User: What surface of the target does the binder cover?

Model: The target is the bacterial small ribosomal subunit protein uS11. The binder, a 79-residue minibinder with two helices, lies across a face of strands and loops and reaches the helices on either side. All structures and binding outcomes here come from computation, not experiment.

User: The target sequence is: MAEKGKRGTRESAAARRRGKRIVTDGLAHIHSSYNNTIITFTDRQGRTIGWSSAGAAGFKGTRKSTAFAAQTAAEGVTTNMIENHGLKSVDVFVKGPGPGRESSIRAMHAGGLRINSITDVTPIPHNGCRPPKKRRP

The starting binder is: SIEEMIEEVEGMEEEVEDLDHNLMEFAIEVIERNESGELSNDQAKRLMIKIIRTHARYLAILAALDEILEELDEILEAQ

Folding the sequences together gives this model.
Amino acid sequence: MAEKGKRGTRESAAARRRGKRIVTDGLAHIHSSYNNTIITFTDRQGRTIGWSSAGAAGFKGTRKSTAFAAQTAAEGVTTNMIENHGLKSVDVFVKGPGPGRESSIRAMHAGGLRINSITDVTPIPHNGCRPPKKRRP
Amino acid sequence: SIEEMIEEVEGMEEEVEDLDHNLMEFAIEVIERNESGELSNDQAKRLMIKIIRTHARYLAILAALDEILEELDEILEAQ
Repeated sequence: MAEKGKRGTRESAAARRRGKRIVTDGLAHIHSSYNNTIITFTDRQGRTIGWSSAGAAGFKGTRKSTAFAAQTAAEGVTTNMIENHGLKSVDVFVKGPGPGRESSIRAMHAGGLRINSITDVTPIPHNGCRPPKKRRP
Repeated sequence: SIEEMIEEVEGMEEEVEDLDHNLMEFAIEVIERNESGELSNDQAKRLMIKIIRTHARYLAILAALDEILEELDEILEAQ
């Protein structure tokens, strides 16, 4: 429908089709476990535009090495999103308690993304007790 | 028609993107099952090595399909 990008330019159709779909404001999903972290970027509709993981580097056996591996993965995929999709800002959704959650967010911000919000979406524990919500702020 | 050929390659790209998304979901499953103890650290590590290798291969395939689309675009423009 709105496939014409810009008047007066004759960009190749391949450049437009190869995932040059512009997503300036999107979602970032961080799934952080004790040993590994997966960083996924989507558009506002939830369609994945890129992802990365710490891979084997996350299993080097220390929290510091796991956090560093997550930082490295987040740096790489963030750069890719900015350069290939024009990403500028994200709402961040974090799941899990791993050491890579803060390092990933820090890498996104250091790479140039504006962090609009951070939401912890870890499922409610089976404990049955009310969460101690008043301690947050 | 060249336009039909372009649509065919675009369809191939969509299929690879779907496979890569499913791979990401599987990677999440691996780390969750490692966290729960169902997979040992060694088992999860070996799986993750292969998953990341597969992800890199999907990205390489997408880049190669892009090159084909560039060629088809040039052919279409020459008509």

What happens on changing the binder's lysine 45 to tyrosine?

Model: Lys45, in the second helix, rests against the target's Phe59. The substitution is predicted to diminish binding greatly, and no reliable bound arrangement emerges. A rigid ring may fit poorly where a flexible chain lay. The starting design remains the incumbent, the best so far.

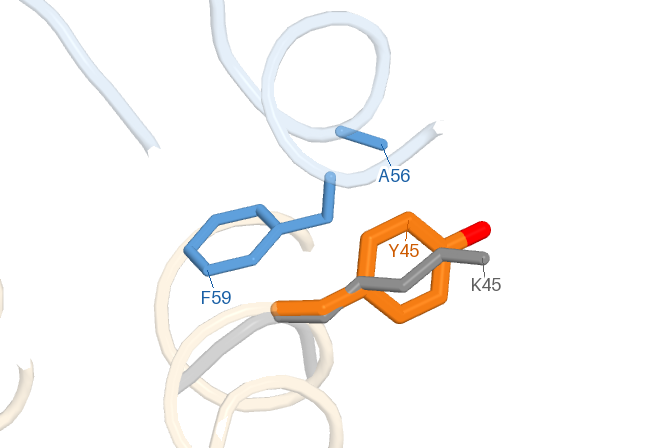
Lysine 45 to tyrosine, overlaid on the earlier pose near Ala56 and Phe59, with the old side chain gray, the new one orange and target residues blue. In every panel, a dashed line is a polar contact in that particular model; the text follows the consensus of the predictions, so the two can differ.

User: What about aspartate 20 to phenylalanine, leucine 23 to asparagine, asparagine 41 to serine and isoleucine 52 to asparagine together?

Model: Asp20, Leu23 and Ile52 all touch the target's Trp51, Asp20 with hydrogen bonds. Ile52 also meets target Ser53, and Asn41 hydrogen-bonds to target Asn35. This design is predicted to diminish binding sharply and is dropped. Its placement is uncertain. Disrupting the pocket around Trp51 is a plausible cause, but no single substitution can be blamed.

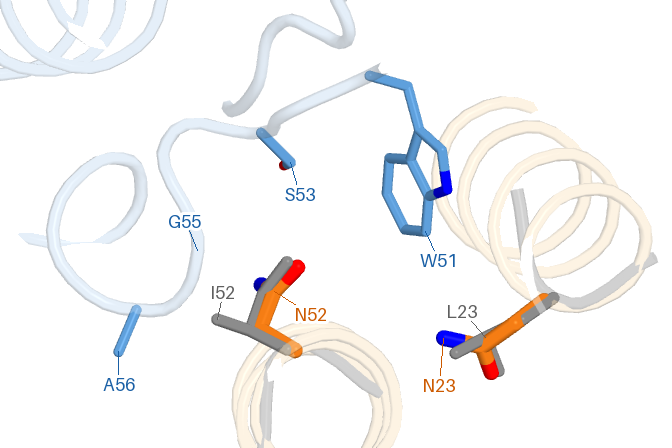
Isoleucine 52 and leucine 23, each to asparagine, overlaid on the earlier pose near Trp51, Ser53, Gly55 and Ala56.

User: And isoleucine 31 to methionine?

Model: Ile31, in the first helix, lies against the target's Ser33, Asn36 and Ile38. Methionine is predicted to boost binding, making this the incumbent. It keeps those partners and adds target His31, although the binder's Ile6 leaves target Arg17. A longer, unbranched chain probably follows the strand surface better.

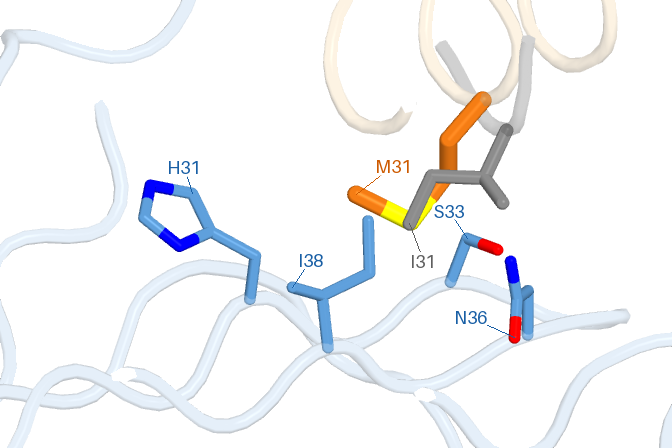
Isoleucine 31 to methionine, with target His31, Ser33, Asn36 and Ile38.

User: How does histidine 55 to phenylalanine fare?

Model: His55, in the second helix, touches target Trp51 and hydrogen-bonds to its backbone. The substitution is predicted to diminish binding severely, so the incumbent stays. The model cannot place this design with confidence. Phenylalanine keeps a ring but cannot make the hydrogen bond, which may be the important loss.

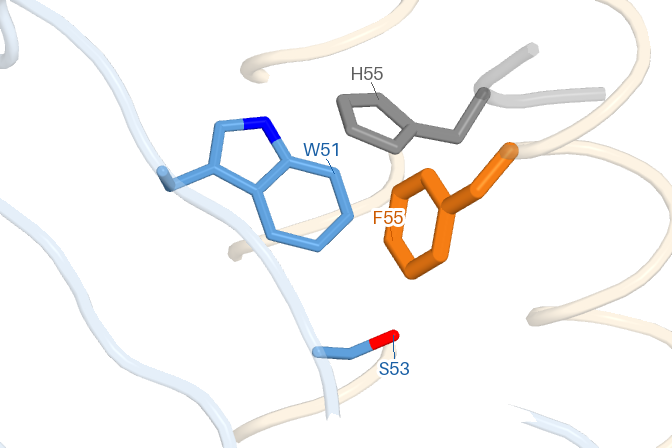
Histidine 55 to phenylalanine, with target Trp51 and Ser53.

User: What does aspartate 20 to glutamate do?

Model: Asp20, in the first helix, sits against target Trp51 and hydrogen-bonds to both its backbone and side chain. Glutamate is predicted to diminish binding and is not kept. It retains the backbone bond but loses the other, and the binder shifts: His55 loses its bond to Trp51, and Ile52 slides from target Trp51 and Ser53 to Gly55. The charge is unchanged, so extra length is the likely problem.

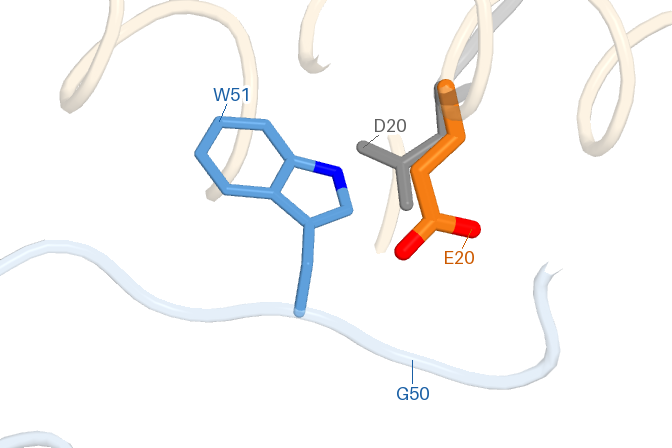
Aspartate 20 to glutamate, with target Gly50 and Trp51.

User: What about histidine 55 to methionine?

Model: This again replaces the ring that touches target Trp51 and bonds to its backbone. It is predicted to diminish binding heavily and is discarded, with no dependable complex to inspect. Together with phenylalanine, it suggests that nonpolar bulk cannot stand in for histidine's hydrogen bonding.

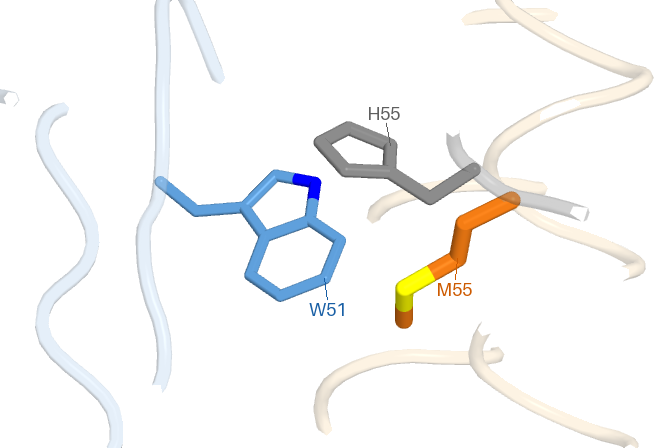
Histidine 55 to methionine, with target Trp51.

User: Suppose we combine lysine 45 to glutamate, isoleucine 49 to lysine, isoleucine 52 to valine and arginine 53 to lysine?

Model: In this second-helix stretch, Lys45 touches target Ala56 and Phe59, Ile49 touches Ala56, and Ile52 touches Trp51 and Ser53. Arg53 has no lasting partner. The combination is predicted to boost binding and becomes the incumbent. Glu45 and Lys49 keep the same partners, Val52 only grazes target Gly55, and Lys53 stays free. The binder's His21 now also rests against target Thr48. Glu45 and Lys49, a turn apart, might steady the helix by pairing charges, but no substitution can be credited alone.

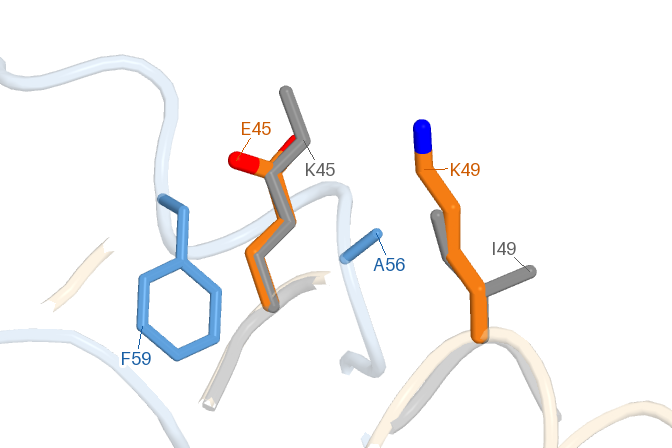
Lysine 45 to glutamate and isoleucine 49 to lysine, with target Ala56 and Phe59.

User: And glutamate 70 to asparagine?

Model: Glu70, late in the second helix, just brushes target Ser12. Predicted binding is essentially unchanged, and the incumbent stands. Asn70 hydrogen-bonds to target Arg18, but a bond at the rim may be worth little more than one to water.

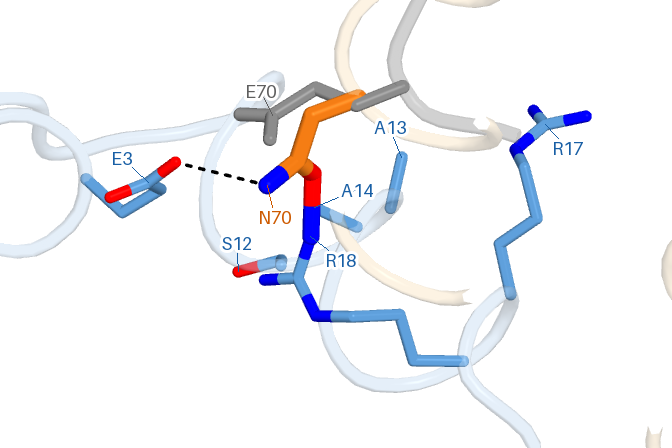
Glutamate 70 to asparagine, with target residues including Ser12, Arg17 and Arg18.

User: What comes of glutamate 13 to aspartate?

Model: Glu13, in the first helix, has no consistent target contact in the incumbent. Shortening it leaves predicted binding about level, so it is not adopted. Asp13 skims target Gly19, and the binder's Leu69 meets target Arg18. These peripheral contacts apparently add little.

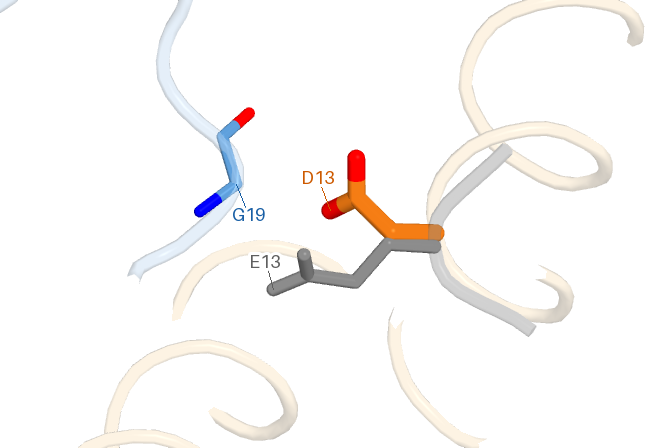
Glutamate 13 to aspartate, with target Gly19.

User: How about glutamate 70 to arginine?

Model: This reverses the charge of the residue brushing target Ser12. The prediction shows no real change in binding, and Glu70 stays. Arg70 and Leu69 lean on target Arg18, while the binder's Asp66 forms a salt bridge with target Lys20. Acidic, neutral and basic residues fare alike at 70, suggesting a tolerant position.

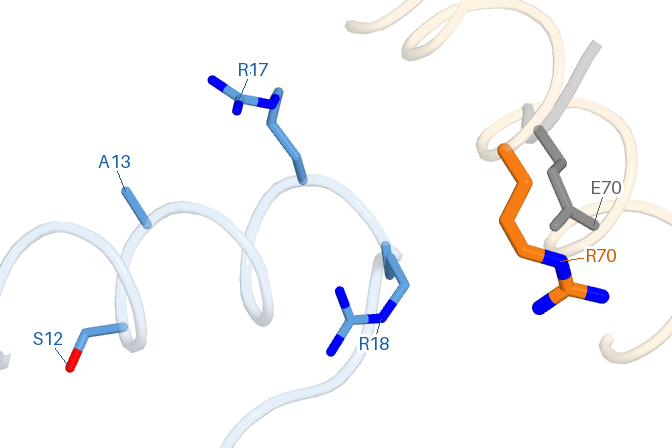
Glutamate 70 to arginine, with target Ser12, Ala13, Arg17 and Arg18.

User: What about aspartate 73 to tyrosine?

Model: Asp73, near the end of the second helix, forms a salt bridge with target Arg17. Binding is predicted to hold roughly steady, leaving the incumbent in place. Tyr73 lies against Arg17, and the binder's His21 loses its packing with target Thr48. Contact between ring and arginine may offset the lost charge pair.

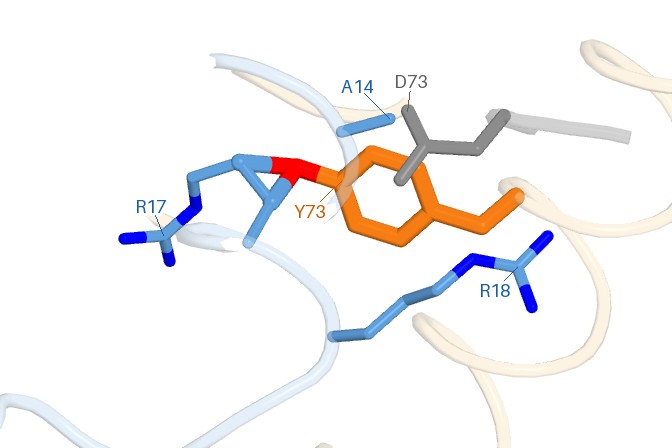
Aspartate 73 to tyrosine, with target Ala14, Arg17 and Arg18.

User: And alanine 27 to tryptophan?

Model: Ala27, in the first helix, nestles against target Trp51. Tryptophan is predicted to diminish binding drastically and is rejected. It reaches target Asn36, Thr37, Ile38 and Ser53, but the binder's Ile28, Met31 and Met48 lose target His31, Ile38 and Gly55 respectively. The large ring probably wedges apart a close fit.

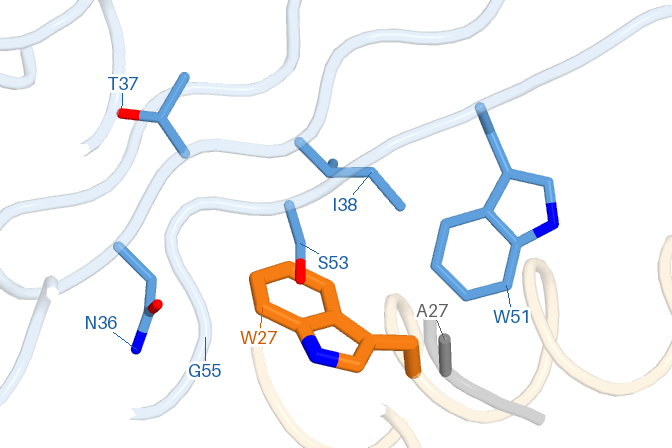
Alanine 27 to tryptophan, with target residues including Asn36, Ile38, Trp51 and Ser53.

User: What does isoleucine 28 to leucine do?

Model: Ile28 contacts the target's His31 and Ile38. The substitution makes little difference to predicted binding, so isoleucine remains. Leu28 keeps the same partners, and the binder's Met31 picks up target Thr37. Either shape of this nonpolar side chain seems to serve.

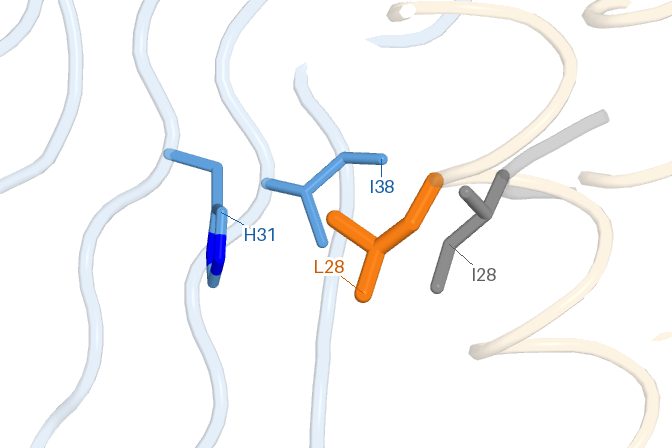
Isoleucine 28 to leucine, with target His31 and Ile38.

User: How does tyrosine 58 to phenylalanine fare?

Model: Tyr58, in the second helix, makes no persistent target contact. Removing its hydroxyl is predicted to boost binding, and this design becomes the incumbent. Phe58 has no lasting partner either, but the binder's His55 adds a hydrogen bond to target Trp51 and Asp66 pairs with target Arg21, while His21 loses its packing with target Thr48. The effect is presumably indirect, perhaps through how the helices sit together.

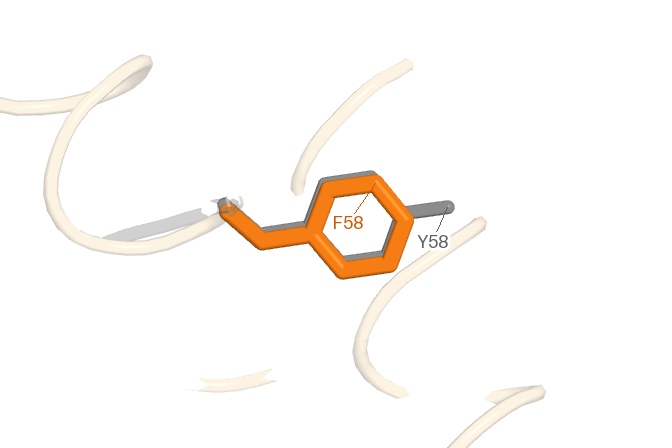
Tyrosine 58 to phenylalanine, with no target residue near enough to draw.

User: And aspartate 73 to glutamate?

Model: Asp73 still forms its salt bridge with target Arg17. The longer acid is predicted to diminish binding and is set aside. Glu73 only grazes Arg17, and the binder's Asp66 loses target Arg21. Since tyrosine was tolerated, the likely cost is giving up the bridge without gaining close packing, plus the disturbance at Asp66.

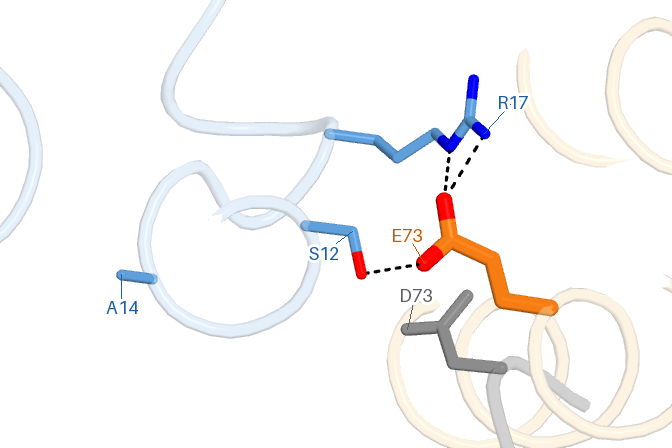
Aspartate 73 to glutamate, with target Ser12, Ala14 and Arg17.

User: What about leucine 69 to tryptophan?

Model: Leu69, in the second helix, rests against target Arg17. This design is predicted to diminish binding steeply, so the incumbent holds. Trp69 touches target Arg17 and Arg18, but salt bridges from the binder's Glu10 to Arg17 and Asp66 to Arg21 disappear. Its bulk probably displaces these arginines from their partners.

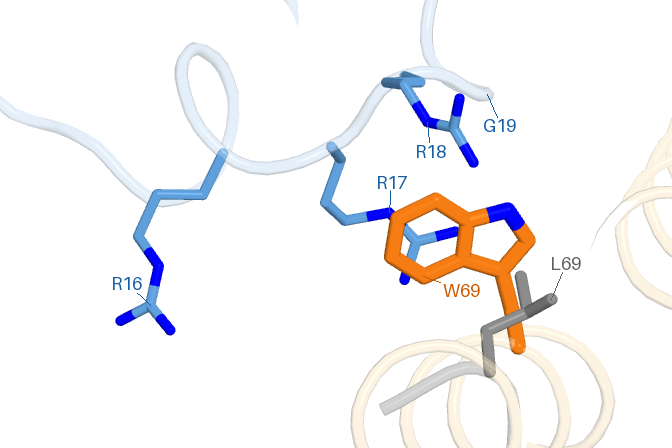
Leucine 69 to tryptophan, with target Arg16, Arg17, Arg18 and Gly19.

User: Which design is best overall?

Model: The one carrying Met31, Glu45, Lys49, Val52, Lys53 and Phe58. Its modelled interface is confident, and it is predicted to bind far better than the start.

Its sequence is: SIEEMIEEVEGMEEEVEDLDHNLMEFAIEVMERNESGELSNDQAERLMKKIVKTHARFLAILAALDEILEELDEILEAQ

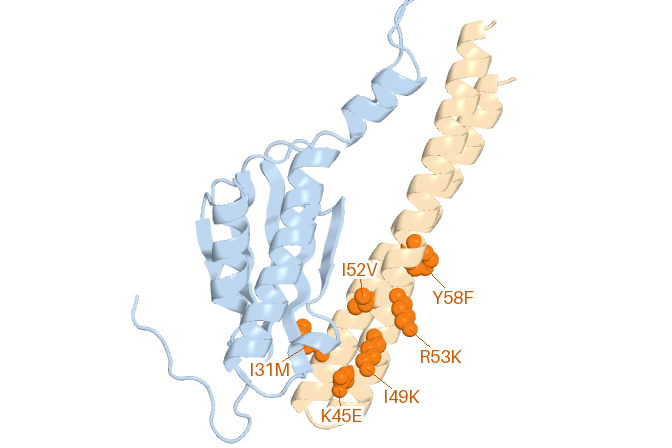
The final complex, with the target pale blue, the binder pale orange and side chains that differ from the start as orange spheres.

User: What does this target want from a binder?

Model: The predictions favor a close fit around target Trp51, with the binder's short Asp20 and polar His55 supplying hydrogen bonds, Leu23 and Met24 nonpolar contact, and Ala27 staying small. Target His31 and Ile38 suit methionine at binder position 31 and isoleucine or leucine at 28, while Asn34 and Asn41 bond to target Asn35. The binder's Ala44, Glu45, Met48 and Lys49 cover the patch at target Gly55, Ala56 and Phe59. Away from the interface, phenylalanine is favored over tyrosine at 58.

Acids meet the target's arginines: Glu10 and Asp73 pair with Arg17, Glu13 and Asp66 with Arg21, and Glu17 with Arg47. On the binder, the predictions argue against large rings at 27, 45 and 69, nonpolar replacements for His55, and lengthening Asp20 or Asp73 to glutamate. New contacts offer little when they sit at the rim or displace existing ones.